The target is a ferrous iron transporter FeoA-like domain-containing protein from a Planctomycetota bacterium.

Target sequence: MSPSEPSLATLALNHRGIVREVVGNGAAADRLRELGLTRGTSVELLRQAPFGGPMIFSLRGYQLCLRPTEAAKVLVGLSTSPQ

Starting antibody Fv, numbered sequentially along VH and along VL: VH: EVQLVQSGAEVKKPGASVKVSCKASGYTIKDYLHYWVRQAPGQGLEWIGEIFPLDNDINFNEKFKSRATLTVDTSTSTAYLELSSLRSEDTAVYYCARSDDDGYWGQGTLVTVSS VL: DIQMTQSPSSLSASVGDRVTITCKASQNVLGYLAWFQQKPGKAPKGLIYSISNLQSGVPSRFSGSGSGTDFTLTISSLQPEDFATYYCQQSYDDPWTFGQGTKVEIK

All structures and binding effects described here come from computational prediction, not from measurement.

Trial 1. VL Tyr32, in CDR-L1, hydrogen-bonds to the backbone of the target's Ala9 and packs against its Met55 and Pro68. If VL Y32G went into the binder, would the complex be more or less stable?

Prediction: Much less stable, with no reliable pose. Glycine probably leaves a gap where the ring and hydroxyl met the target. The starting design stays.

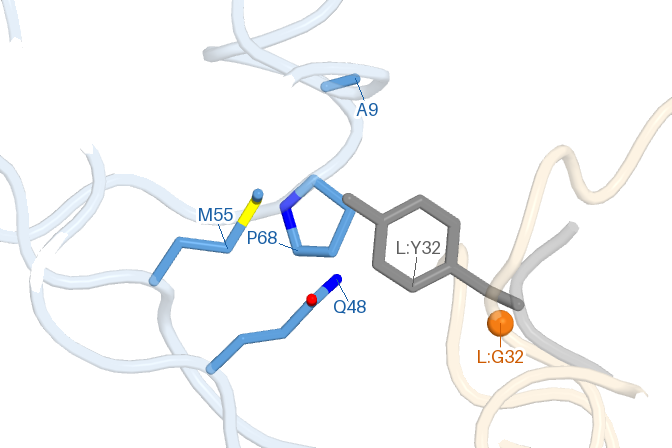
VL Y32G, overlaid on the earlier pose near target Ala9, Met55 and Pro68, with the old side chain gray, the new orange and the target blue. The close-ups each come from a single predicted structure, whose polar contacts are dashed; a bond that most other predictions lack is treated as absent in the text.

Trial 2. In CDR-H2, VH Leu54 makes no steady contact and VH Asp55 grazes target Cys65. Does the VH L54E, D55F variant lose affinity?

Prediction: No, it gains affinity and becomes the best design so far. Glu54 forms a salt bridge with target Arg47, Phe55 packs on target strand residues Ile56 and Cys65, and VL Gln89 gains a hydrogen bond to the target's Phe51 backbone. Charge pairing and nonpolar packing may both help, but their shares are unknown.

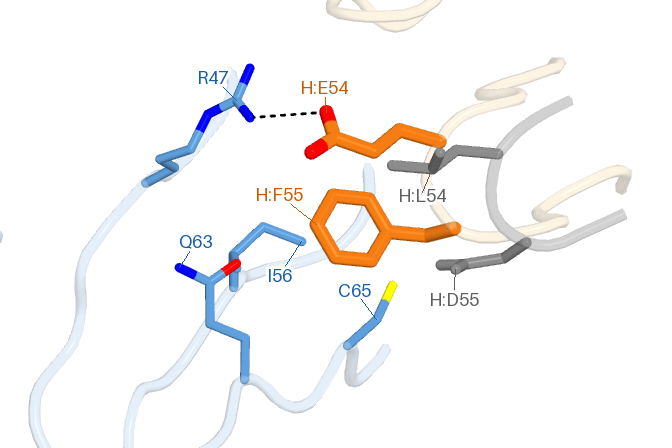
VH L54E and D55F with target Arg47, Ile56 and Cys65.

Trial 3. VH Asp31, in CDR-H1, hydrogen-bonds through its backbone to target Arg47, while VL Tyr32 touches target Ala9, Met55 and Pro68. How does combining VH D31E with VL Y32I change binding?

Prediction: It erodes binding, and both are dropped. Glu31 keeps the backbone bond, but Ile32 reaches only Pro68. The shorter side chain, lacking a hydroxyl, is the likelier cause, though it is not tested alone.

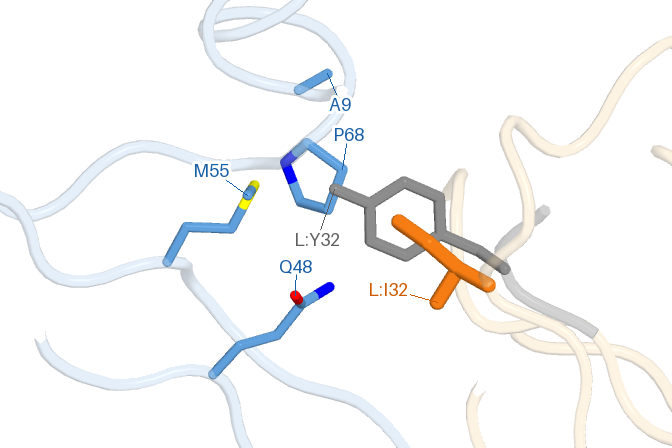
VL Y32I with target Ala9, Met55 and Pro68.

Trial 4. VL Gln55, in CDR-L2, packs against Phe51 on a target loop. Is binding worse or better with VL Q55Y?

Prediction: Worse, so glutamine stays. Tyr55 still touches Phe51, as VH Tyr35 and Ser99 now do, but VL Tyr49 loses that contact and Ser99 loses its bond to the target's Gly52 backbone. The larger ring may crowd the pocket.

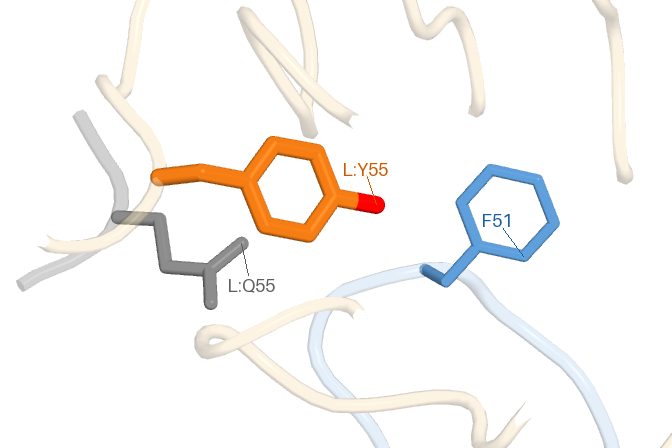
VL Q55Y with target Phe51.

Trial 5. VL Tyr92, in CDR-L3, lies against the target's helical Pro68, Thr69 and Ala72. Would VL Y92D strengthen the grip?

Prediction: No, it weakens the grip greatly and is rejected. No dependable pose emerges. A short, charged side chain probably cannot cover this largely nonpolar patch.

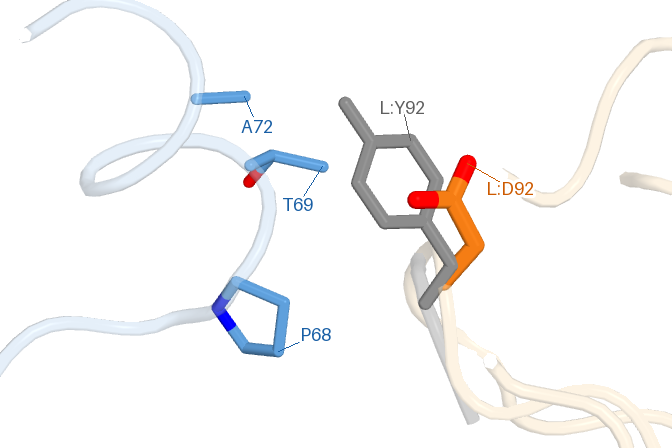
VL Y92D, overlaid on the earlier pose, with target Pro68, Thr69 and Ala72.

Trial 6. VL Asp94, in CDR-L3, forms a salt bridge with target Arg67. With VL D94E, would the complex be more or less stable?

Prediction: About equally stable, and aspartate stays. Glu94 only brushes Arg67, suggesting that this particular bridge is dispensable, at least while a negative charge remains nearby.

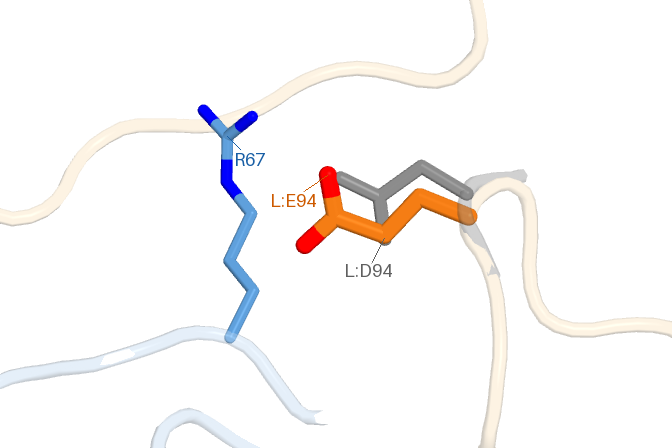
VL D94E with target Arg67.

Trial 7. VH Asp100, in CDR-H3, lightly touches target Pro50 and Phe51. Does the VH D100I variant lose affinity?

Prediction: Yes, a great deal, and it is discarded. The pose becomes uncertain. Such light contacts do not explain the loss; perhaps an acidic residue here supports the shape of CDR-H3.

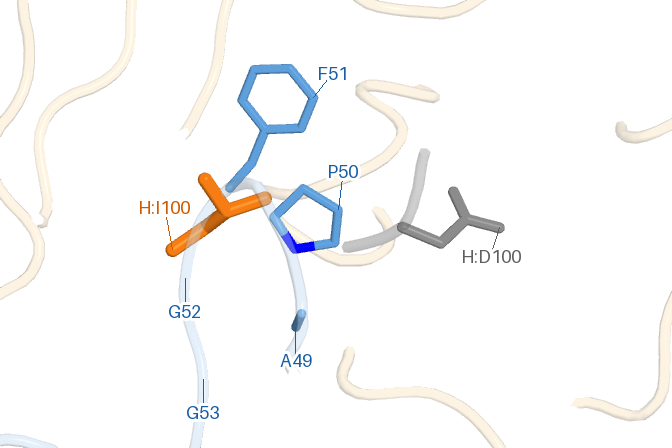
VH D100I, overlaid on the earlier pose, with the target loop from Ala49 to Gly53.

Trial 8. VL Gly31, in CDR-L1, has no lasting contact with the target. How does VL G31K change binding?

Prediction: It boosts binding and joins the best design so far. Lys31 hydrogen-bonds to the backbone of target Leu11, and VH Phe55 gains packing on target Arg47. Lysine's reach probably extends the edge of the interface.

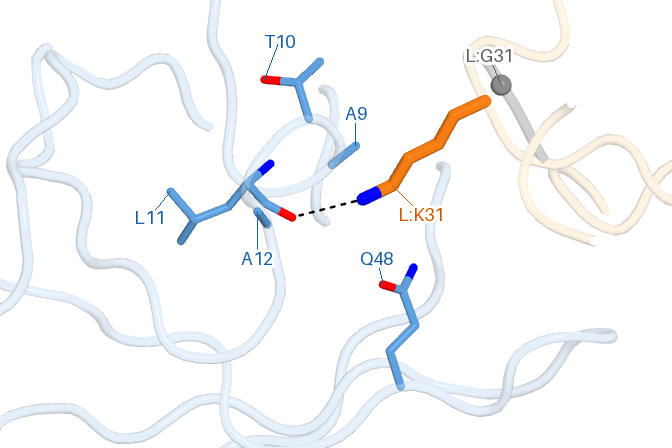
VL G31K with target Ala9, Thr10, Leu11 and Ala12.

Trial 9. VL Asp93, in CDR-L3, rests against target Thr69. Is binding worse or better with VL D93W?

Prediction: Worse, so aspartate remains. Trp93 also touches Thr69, while VH Phe55 loses its packing on target Arg47. The added bulk finds no new partner, though the contacts give no clear cause for the decline.

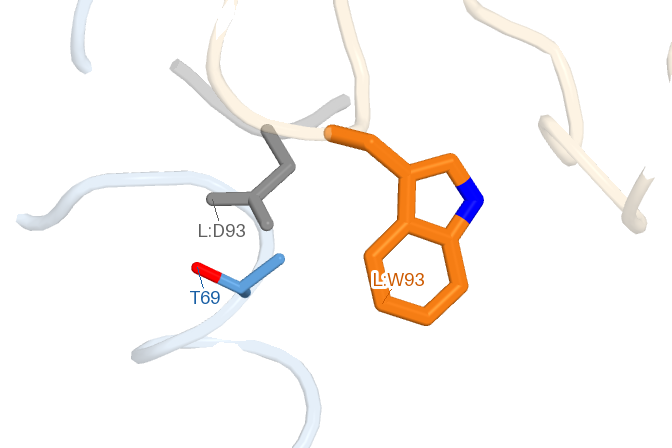
VL D93W with target Thr69.

Trial 10. VL Tyr49, a framework residue, packs against target Pro50 and Phe51. Would VL Y49D strengthen the grip?

Prediction: No, it weakens the grip and is not kept. Asp49 retains both contacts and adds a hydrogen bond to the Phe51 backbone, but VH Glu54 and Phe55 lose their hold on target Arg47. An aromatic ring probably suits these nonpolar neighbours better than a charge.

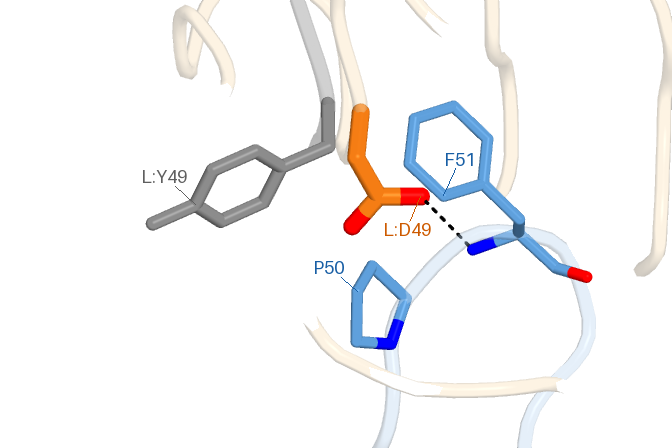
VL Y49D with target Pro50 and Phe51.

Trial 11. VH Gly103, in CDR-H3, makes no consistent target contact. If VH G103L went in, would the complex be more or less stable?

Prediction: More stable, and the mutation is carried forward. Leu103 packs against target Phe51. Burying more of that ring apparently outweighs losing the bond from VH Ser99 to the Phe51 backbone and VH Phe55's packing on target Arg47.

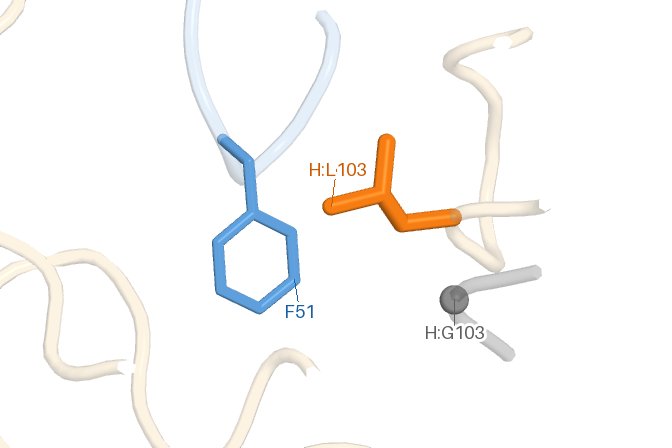
VH G103L with target Phe51.

Trial 12. VH Leu103 touches target Phe51, and VL Tyr92 covers target Pro68, Thr69 and Ala72. Does the variant with VH L103I and VL Y92M lose affinity?

Prediction: Yes, and neither is kept. Ile103 still meets Phe51, but Met92 misses Ala72. Thinner coverage of the helix is a plausible cause, although isoleucine's different branching could also matter.

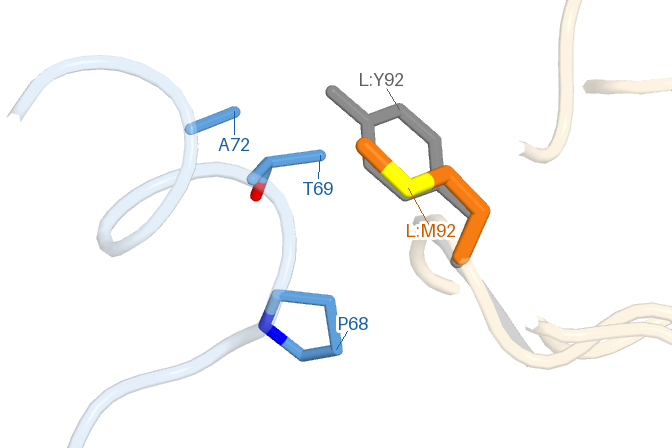
VL Y92M with target Pro68, Thr69 and Ala72.

Trial 13. VL Tyr32 now hydrogen-bonds to target Gln48 alongside its Ala9, Met55 and Pro68 contacts, and VL Tyr92 lies on the target's Pro68 helix. How do VL Y32R and Y92Q together change binding?

Prediction: They erode it severely and are dropped. Arg32 preserves the tyrosine's contacts, but Gln92 only skims target Thr69 and Ala72. VH Asp31 and Glu54 release target Arg47, and VH Asp57 nears the like-charged target Glu70. Lost helix packing would fit the other position 92 variants, but arginine may share the blame.

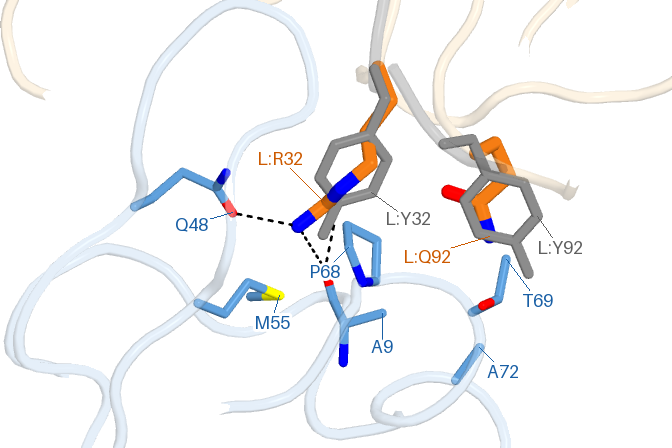
VL Y32R and Y92Q with target Ala9, Gln48, Met55, Pro68, Thr69 and Ala72.

Trial 14. VH Phe55 packs on target Ile56 and Cys65, while VH Asp100 grazes target Pro50. Is binding worse or better with VH F55M and D100E?

Prediction: Neither; it is about unchanged, and the best design so far stands. Met55 keeps only Ile56, and Glu100 takes over the salt bridge to target Arg47 from VH Glu54. Gains and losses may cancel.

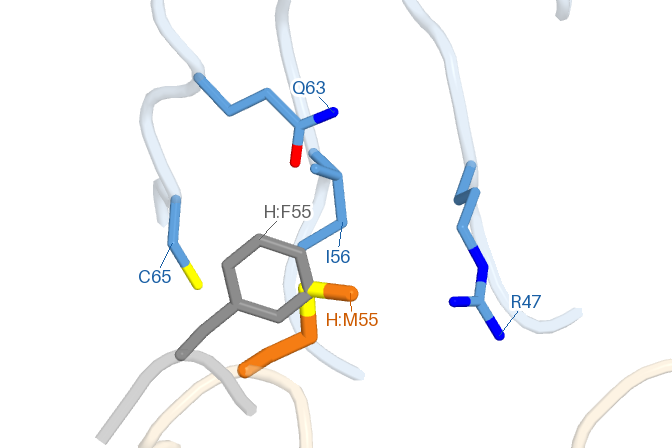
VH F55M with target Arg47, Ile56 and Cys65.

Trial 15. VL Tyr32 links target Ala9, Gln48, Met55 and Pro68. Would VL Y32G strengthen the grip of the current best design?

Prediction: No, it weakens the grip, so tyrosine stays. Gly32 makes no steady contact. The loss is smaller than in trial 1, possibly because the mutations adopted since then help hold the complex together.

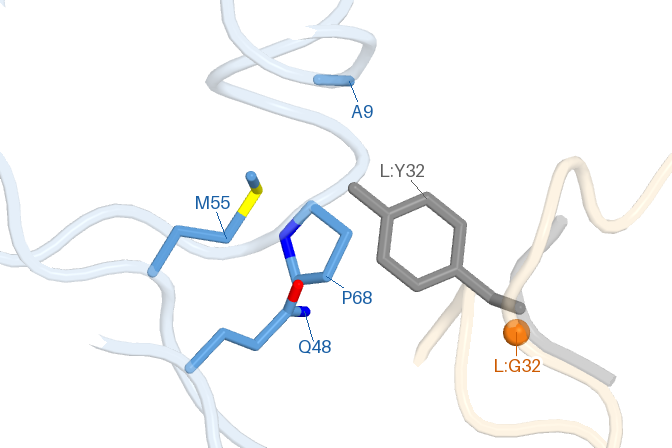
VL Y32G with target Ala9, Gln48, Met55 and Pro68.

Trial 16. VL Tyr32 holds those same contacts, and VL Ser91, in CDR-L3, brushes target Phe51, Gly52 and Pro68. With VL Y32S and S91F, would the complex be more or less stable?

Prediction: Much less stable, and both are rejected. Ser32 loses steady contact, Phe91 presses on Phe51 and Gly52, and the pose shifts. VH Tyr35 gains hydrogen bonds to that loop's backbone, but VH Asp31 and Glu54 lose target Arg47. Removing the tyrosine and crowding the loop may both contribute.

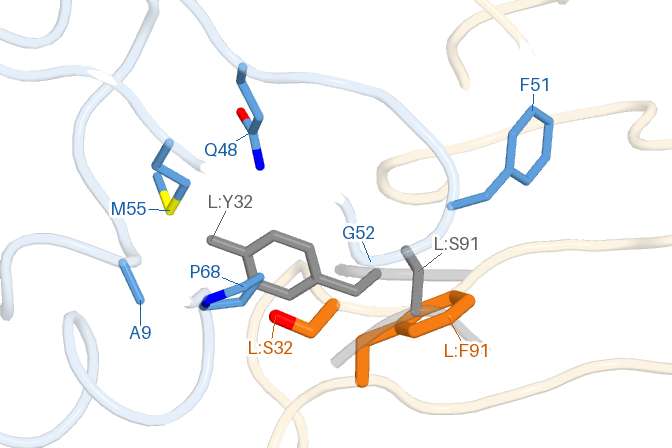
VL Y32S and S91F with target Ala9, Gln48, Phe51, Gly52, Met55 and Pro68.

The best design overall comes from trial 11 and carries VH L54E, D55F and G103L with VL G31K. It is predicted to bind far better than the starting design, with a confidently modelled interface.

Final sequences: VH: EVQLVQSGAEVKKPGASVKVSCKASGYTIKDYLHYWVRQAPGQGLEWIGEIFPEFNDINFNEKFKSRATLTVDTSTSTAYLELSSLRSEDTAVYYCARSDDDLYWGQGTLVTVSS VL: DIQMTQSPSSLSASVGDRVTITCKASQNVLKYLAWFQQKPGKAPKGLIYSISNLQSGVPSRFSGSGSGTDFTLTISSLQPEDFATYYCQQSYDDPWTFGQGTKVEIK

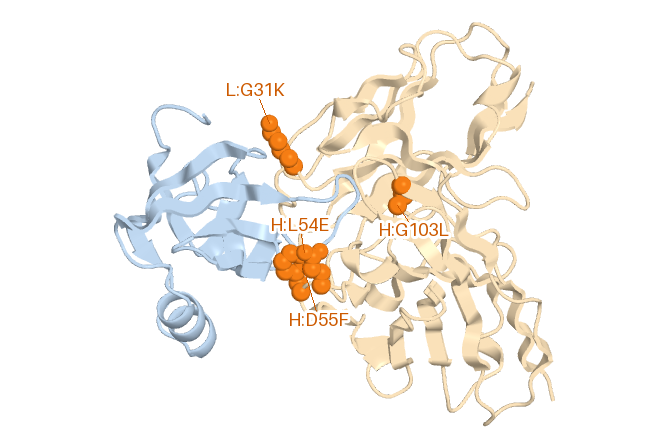
The whole final complex, with the target pale blue, the binder pale orange and the changed side chains as orange spheres.

The predictions favor a binder that encloses the target's Phe51 with VL Ala34, Phe36, Tyr49 and Gln55 and a nonpolar leucine at VH 103. VL Trp96 and VH Leu33 and Phe52 cover the rest of that loop, from Gly52 to Pro54. Tyrosine is preferred at VL 32, for both packing and hydrogen bonding, and at VL 92, for covering the Pro68 helix.

Around this core, the models favor acids facing the target's arginines: VH Glu54 for Arg47, and VH Glu50, VH Asp57 and VL Asp94 for Arg67. A nonpolar VH 55 suits target Ile56 and Cys65. Lysine is favored at VL 31, although its bond to target Leu11 is not a steady feature of the final model.

They argue against replacing the tyrosines at VL 32, 49 and 92, putting large rings at VL 55 or 93 (and possibly 91), or exchanging the acid at VH 100 for isoleucine.